# Nanobody substitutions against an octopus lysozyme

The target was lysozyme from Octopodidae.

Target sequence: MLKQLTVLAVLFITCLAAKRKFAGGPIPQDCLECMCQVESNCSVTLCKHGTGCGYFHLTFEEWIECGRLFGSWQKCANDLKCSSNCVQLYVVLYNYRCGVHTCEHFARTFNGGPENCQEDSTLPYWRKISKCLKYQ

Starting nanobody, numbered sequentially along the chain: QVQLVESGGGLVQAGGSLRLSCAASGFTSNRYVTAWYRQAPGKEREWVAAINPATGITKYADSVKGRFTISRDNAKNTVYLQMNSLKPEDTAVYYCYVVLGDEYWGQGTQVTVSA

The predicted pose of the binder on its target:
Amino acid sequence: MLKQLTVLAVLFITCLAAKRKFAGGPIPQDCLECMCQVESNCSVTLCKHGTGCGYFHLTFEEWIECGRLFGSWQKCANDLKCSSNCVQLYVVLYNYRCGVHTCEHFARTFNGGPENCQEDSTLPYWRKISKCLKYQ
Amino acid sequence: QVQLVESGGGLVQAGGSLRLSCAASGFTSNRYVTAWYRQAPGKEREWVAAINPATGITKYADSVKGRFTISRDNAKNTVYLQMNSLKPEDTAVYYCYVVLGDEYWGQGTQVTVSA
Repeated sequence: MLKQLTVLAVLFITCLAAKRKFAGGPIPQDCLECMCQVESNCSVTLCKHGTGCGYFHLTFEEWIECGRLFGSWQKCANDLKCSSNCVQLYVVLYNYRCGVHTCEHFARTFNGGPENCQEDSTLPYWRKISKCLKYQ
Repeated sequence: QVQLVESGGGLVQAGGSLRLSCAASGFTSNRYVTAWYRQAPGKEREWVAAINPATGITKYADSVKGRFTISRDNAKNTVYLQMNSLKPEDTAVYYCYVVLGDEYWGQGTQVTVSA
């Protein structure tokens, strides 16, 4: 009885891990889904110099800071796992200034950058994310 | 299996130094951001420093800036935290943290700074 429940619990946990759409990290999957939807309607895009690219509108500079994954900004930005890994790494590097580990603060850090994560200019972005979270 | 193992903690008098190590194994790449966090008794876990070995970027919490240095030995796949001019408020369990596809935590190493 107890051993059988333990085996089922282990199998359930491994099955859930295999279904992740985005890279793991401090940002929850539902938060990343809504960021993806708000940034790009969760779709690939053409990359243009001076703007963001792909699922999360990842800038060239953000891709460099993420470690130049895939050896190509365009390839990484247009890959769900690679681009979301860059978003996860960005908040690891920069969310410390806001000090709070919620979807709101993660999203506002990514939108406004390390110095502006509590600025009112990030609230319109957060309101879109918040609305998306409500209807998930 | 991915593993992060911290070492180098201990008891030290205020003004002293310690070097923490975070040895990583089981990762498919050595180009990943590593951060140090710490947790003092009764407090939330707090970010301390981070290094991106692919870019050389290092970042520090204001409370440790100028006293702590994060570095990496790529050949040993090991990140270090050199802690100088230690203060009693630096007393905490120090954790190594990596995000590469998923998040990974070390077991922690205790640092105790006596007055």

All structures and binding outcomes here are computational predictions, and none came from an assay.

## CDR3 and the other binding loops

The first mutant had alanine in place of Glu103 in CDR3, and by the model's reckoning it was a far weaker binder than the starting sequence. Glutamate had rested against Gly25 in a target loop. With alanine, no reliable binding pose emerged, suggesting that the side chain's reach, polarity or charge mattered.

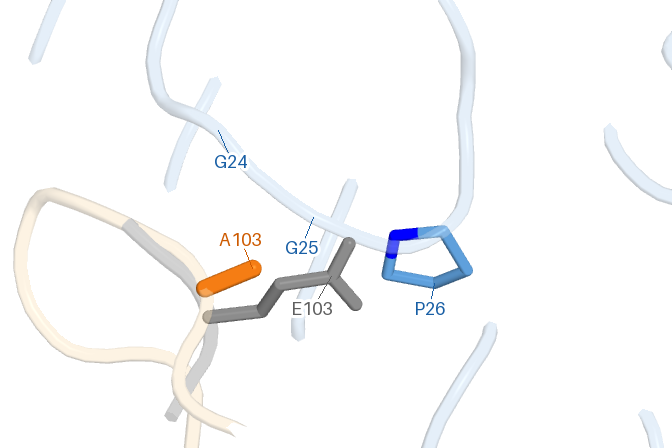
Alanine in place of Glu103 near target Gly24, Gly25 and Pro26, with the old side chain gray, the new one orange and target residues blue. The close-ups each come from a single predicted structure, whose polar contacts are dashed; the text goes by what most predictions agree on, which may be fewer bonds.

My read on aspartate in place of Ser29, in CDR1, was a predicted gain in affinity. Neither residue made steady contact with the target, so any benefit was probably indirect. Elsewhere, binder Arg31 gained a hydrogen bond to the backbone of target Gly67, and the binder's framework Tyr37 settled against target His101. This mutant became the parent sequence.

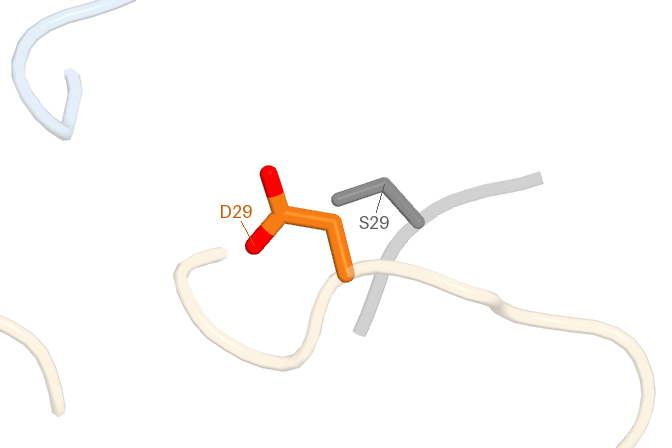
Aspartate in place of Ser29, with no target residue near enough to draw.

With arginine in place of Asn52 in CDR2, computed affinity turned out lower. Arginine kept the hydrogen bond to the backbone of target Glu65 and added one to Cys66, lying against those two residues instead of Leu93. Binder Arg31 and Trp47 gained contacts too, while binder Thr55 lost its contact with target Glu65. The longer, charged side chain may have disturbed the loop's fit.

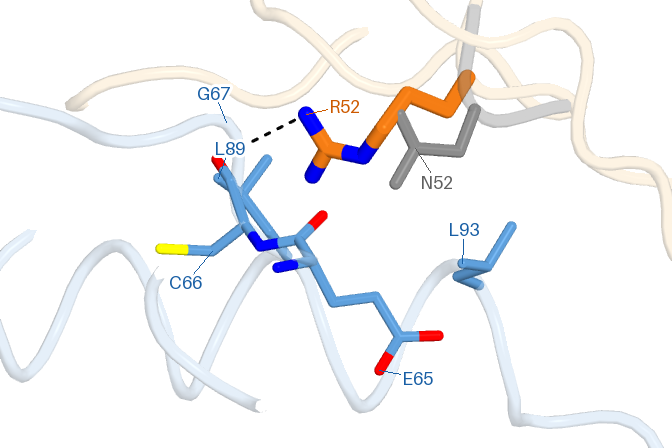
Arginine in place of Asn52 beside target Glu65, Cys66 and Leu93.

For leucine in place of Glu103, predicted affinity declined sharply. Where glutamate had met target Gly25, leucine left the model unable to place the nanobody with confidence. Since alanine had done the same, nonpolar bulk seemed no replacement for a polar group.

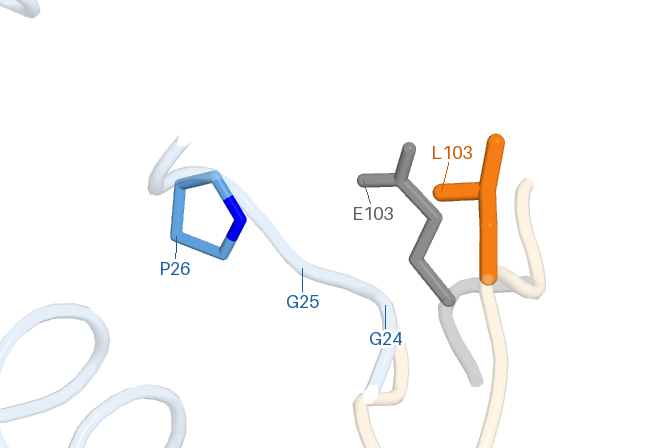
Leucine in place of Glu103, overlaid on the parent's pose near target Gly24, Gly25 and Pro26.

A mutant with tyrosine in place of Ala35 in CDR1 and asparagine in place of Gly101 in CDR3 was predicted to engage the target far less strongly than the parent sequence. Ala35 had only grazed target Val92, while the backbone of Gly101 had hydrogen-bonded to target Gly24 and Asn85. The mutant gave no dependable pose. Crowding by tyrosine was plausible, but neither substitution was tested alone.

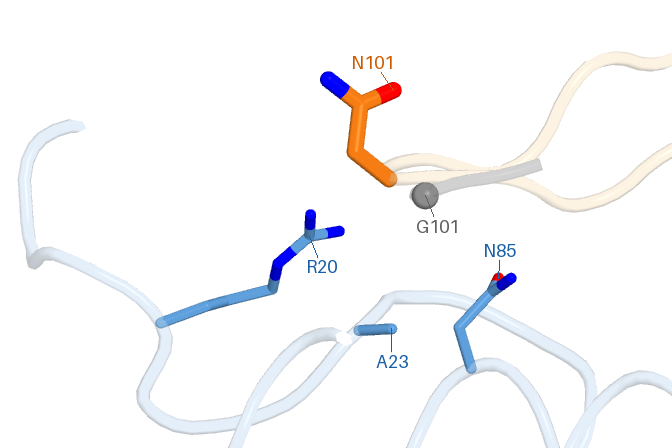
Asparagine in place of Gly101, overlaid on the parent's pose near target Arg20, Ala23 and Asn85.

## The target surface around Val92 and Tyr94

By the model's reckoning, valine in place of Lys59 in CDR2 made a far weaker binder. Lysine had lain against target Leu93, Tyr94 and Tyr96, and valine no longer reached Tyr94. Binder Arg31 and Thr55 also lost contacts, with target Gly67 and Glu65 respectively. Lysine's long hydrocarbon stem can stretch across aromatic rings, which a short, branched side chain probably could not imitate.

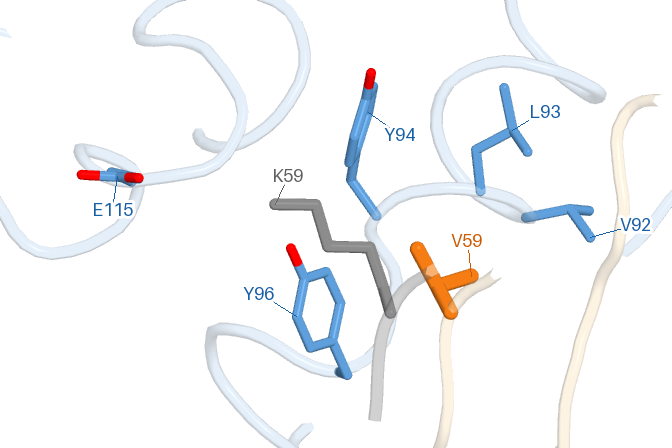
Valine in place of Lys59 beside target Leu93, Tyr94 and Tyr96.

I read leucine in place of Ala54 in CDR2, with lysine in place of Tyr97 in CDR3, as a large loss in predicted affinity. Ala54 had brushed target Gly67, and Tyr97 had covered target Pro26 and Val92. The mutant's pose was too uncertain to interpret. A charge on that nonpolar patch could have been costly, though leucine may have contributed.

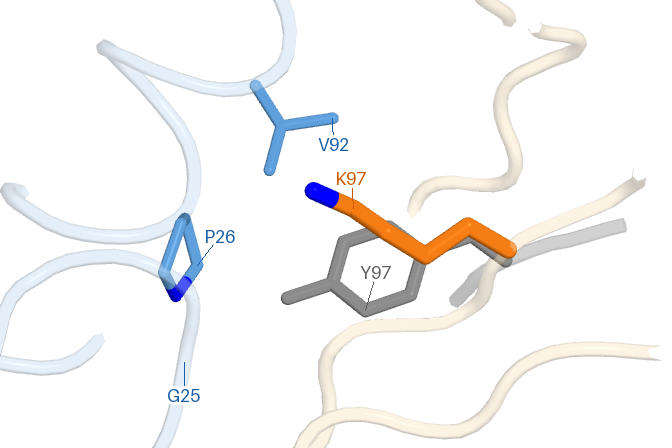
Lysine in place of Tyr97 near target Gly25, Pro26 and Val92.

## CDR3 along the target's Gly24 loop and Asn85 helix

Modelled affinity with asparagine in place of Glu103 came out lower. Asparagine stayed against target Gly25 and even hydrogen-bonded to its backbone, while binder Tyr37 lost contact with target His101. The penalty was smaller than with alanine or leucine, so polarity may have supplied part of what glutamate offered, with charge or length supplying the rest.

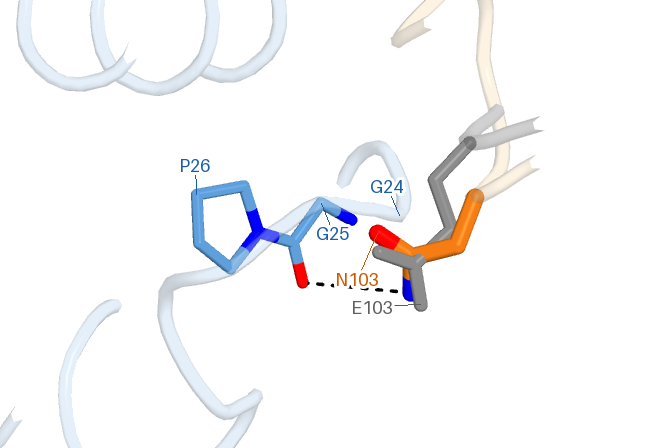
Asparagine in place of Glu103 beside target Gly24, Gly25 and Pro26.

For tyrosine in place of Gly101, predicted affinity improved. The backbone hydrogen bonds to target Gly24 and Asn85 survived, and the new side chain lay against target Lys81, Cys82 and Asn85. Covering helix surface that glycine could not reach was the likely benefit. Binder Arg31 also met target Leu69, and binder Tyr37 hydrogen-bonded to target His101. Tyr101 joined Asp29 in the parent sequence.

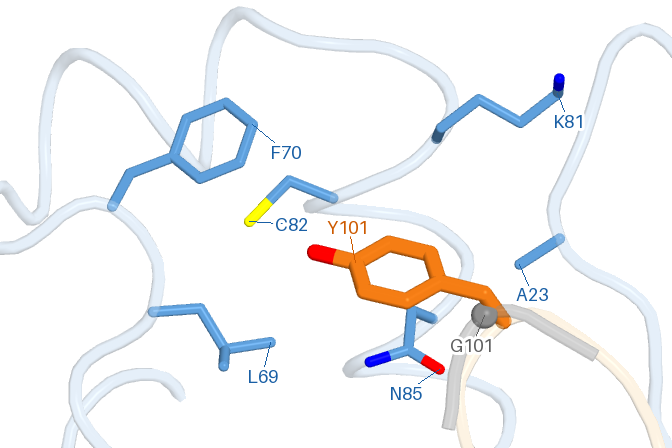
Tyrosine in place of Gly101 beside target Lys81, Cys82 and Asn85.

With leucine in place of Ala35 and serine in place of Tyr101, the nanobody was expected to engage the target less strongly than its parent. Leucine made fuller contact with target Val92, but serine kept only the backbone hydrogen bonds. The pose shifted, and binder Arg31 let go of target Gly67 and Leu69. Losing the ring was a reasonable explanation, though it could not be separated from leucine's effect.

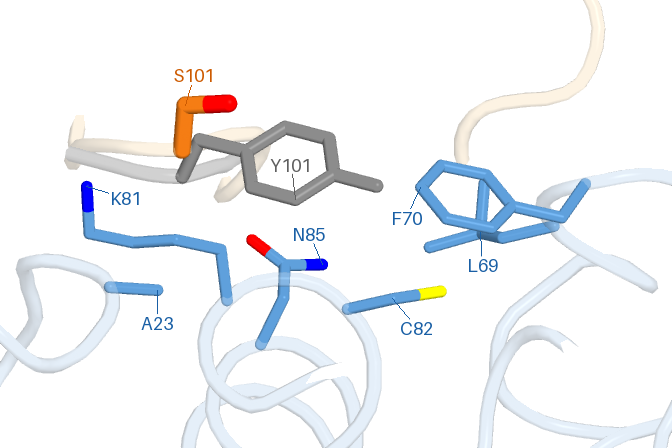
Serine in place of Tyr101 near target Lys81, Cys82 and Asn85.

The model reckoned that glutamate in place of Tyr101, with aspartate in place of Glu103, made a weaker binder. Aspartate still touched target Gly25, and position 101 again kept its backbone bonds while giving up its packing against the target helix. That fitted a role for the ring, although the shorter acid at 103 may also have cost something.

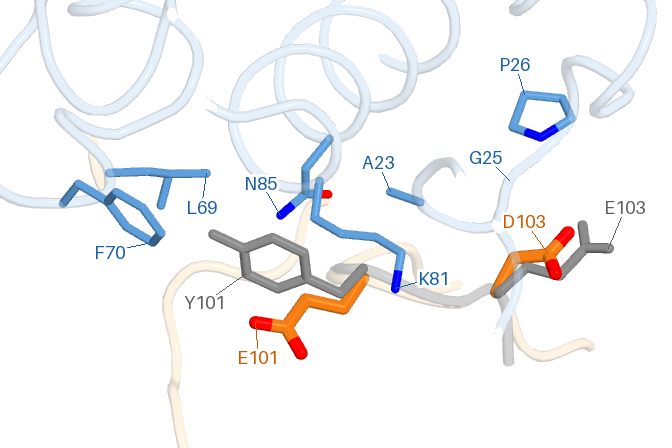
Glutamate in place of Tyr101 and aspartate in place of Glu103, near target Gly25, Lys81 and Asn85.

## Across CDR2 and CDR3

My read on serine in place of Ile51 in CDR2 was probably no real difference in predicted affinity, and the parent sequence stayed. Both residues only skimmed target Leu93. The hydrogen bond from binder Tyr37 to target His101 disappeared without evident cost, which suggested it was dispensable.

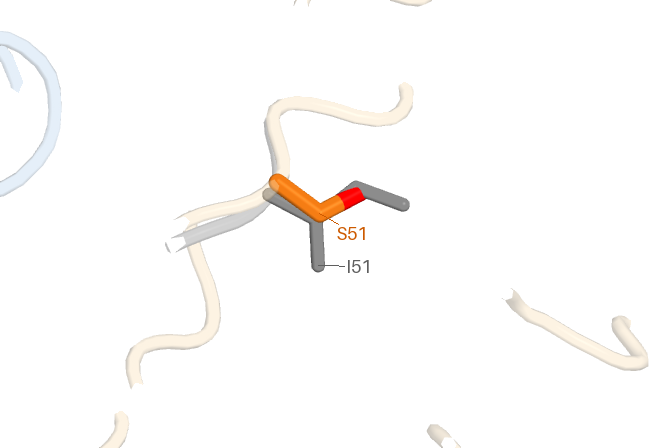
Serine in place of Ile51, with no target residue close enough to show.

Computed affinity with valine in place of Ala54 and asparagine in place of Asp102 in CDR3 turned out essentially unchanged, and neither was kept. Valine sat more fully against target Gly67, while the salt bridge from position 102 to target Arg20 became a hydrogen bond. Either both effects were small or they cancelled.

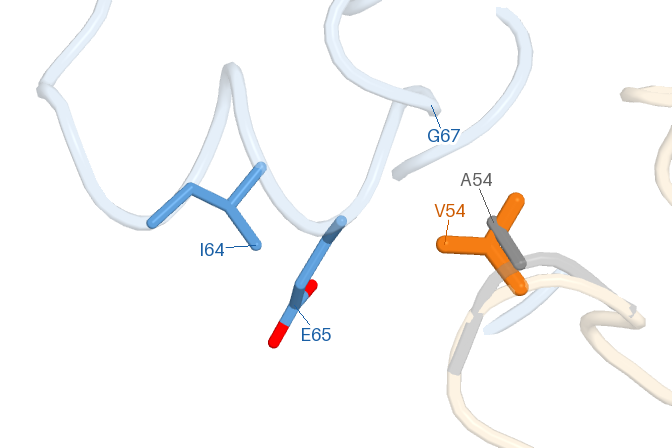
Valine in place of Ala54 beside target Ile64, Glu65 and Gly67.

For asparagine in place of Asp102 alone, predicted affinity held steady, and the parent kept its aspartate. This time the salt bridge gave way to only faint contact with target Arg20 and Gly24. Ion pairs often contribute little when water competes for both partners, which may have applied here. By comparison, Val54 had apparently done little in the previous mutant.

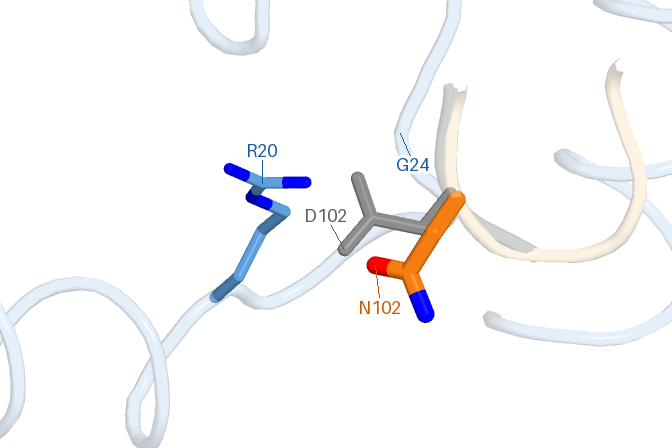
Asparagine in place of Asp102 near target Arg20 and Gly24.

With tryptophan in place of Tyr97, the modelled nanobody engaged the target far less strongly than the parent sequence. Tryptophan retained the contact with target Val92 and also reached Pro26, while binder Ile57 and Asp102 gained contacts. Nothing in those changes explained the loss, though the larger ring may have been hard to accommodate.

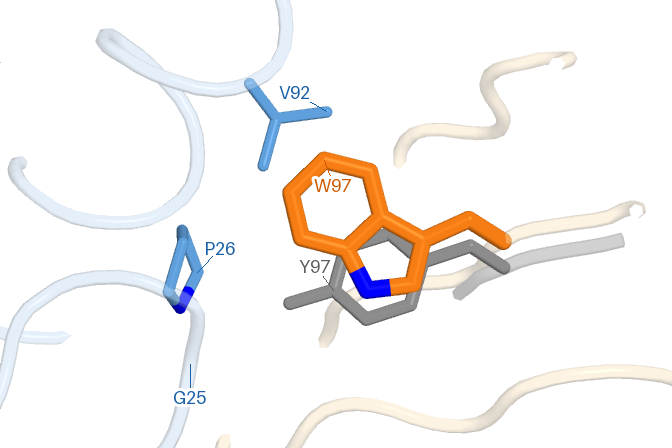
Tryptophan in place of Tyr97 beside target Gly25, Pro26 and Val92.

By the model's reckoning, alanine in place of Val99 with aspartate in place of Glu103, both in CDR3, gave a weaker binder. Valine had nestled among target Gly25, Leu89 and Val92, which alanine hardly reached, while aspartate maintained its contact with Gly25. Poorer hydrophobic filling was plausible, but both mutants containing Asp103 had fared worse, so I could not blame alanine alone.

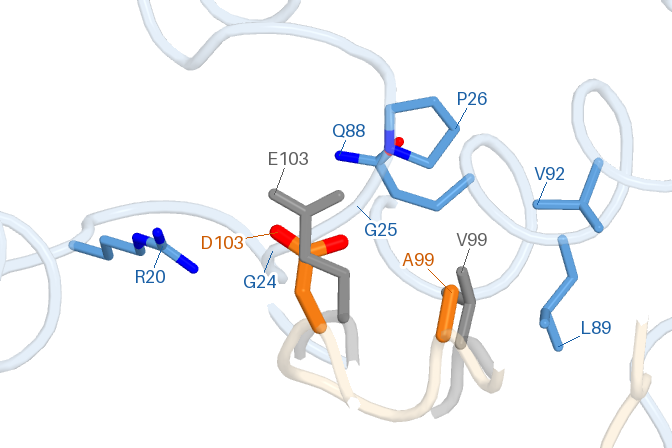
Alanine in place of Val99 and aspartate in place of Glu103, near target Gly25, Leu89 and Val92.

I read threonine in place of Pro53 in CDR2, with arginine in place of Leu100 in CDR3, as a gain in predicted affinity, and both were carried forward. Position 53 had no steady target contact before or after, and position 100 only grazed target Asn85. Binder Asn52 gained a hydrogen bond to the backbone of target Cys66 and binder Ile57 met target Glu65, while some packing elsewhere was lost. The loops may have adjusted, but the contacts gave no clear cause.

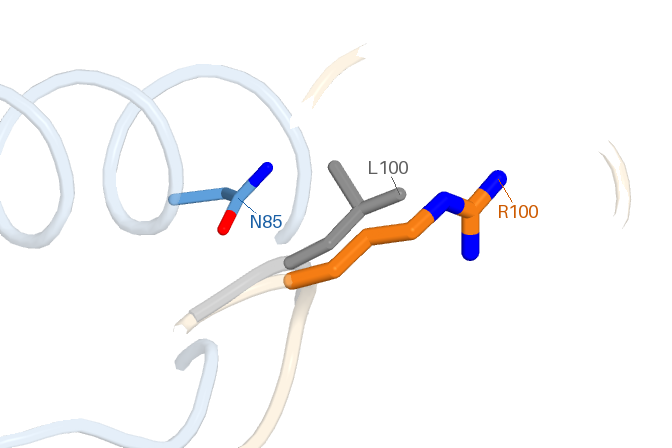
Arginine in place of Leu100 near target Asn85.

## The whole interface

The best design carried Asp29, Thr53, Arg100 and Tyr101, and was predicted to bind far better than the starting nanobody.

Final sequence: QVQLVESGGGLVQAGGSLRLSCAASGFTDNRYVTAWYRQAPGKEREWVAAINTATGITKYADSVKGRFTISRDNAKNTVYLQMNSLKPEDTAVYYCYVVRYDEYWGQGTQVTVSA

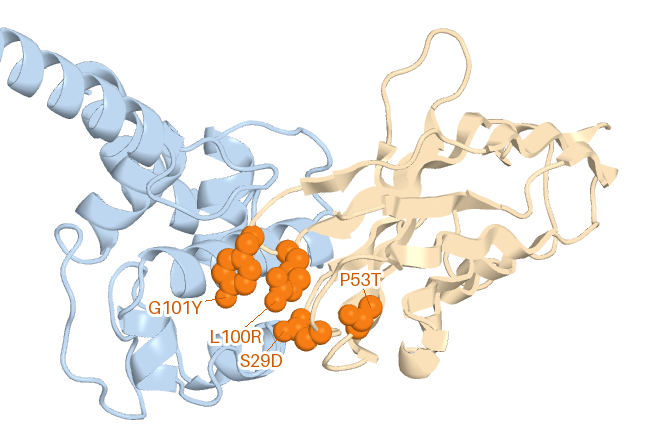
The final complex, with the target pale blue, the binder pale orange and side chains that differ from the start as orange spheres.

The predictions favored covering target Leu89 and Val92 with binder Val33, Tyr97 and Val99, and target Leu93, Tyr94 and Tyr96 with the long side chain of binder Lys59. In CDR3, they favored glutamate at 103 beside target Gly25, and a tyrosine at 101 that lay against the target helix while preserving its backbone hydrogen bonds. Binder Asp29, and Thr53 with Arg100 as a pair, seemed to help indirectly, whereas Ile51 and the charge on Asp102 were negotiable.

The binder substitutions to avoid, on these predictions, were nonpolar residues or asparagine at 103, valine at 59, tryptophan at 97 and arginine at 52. Several of those added contacts, so a busier modelled interface was not enough to predict a stronger binder.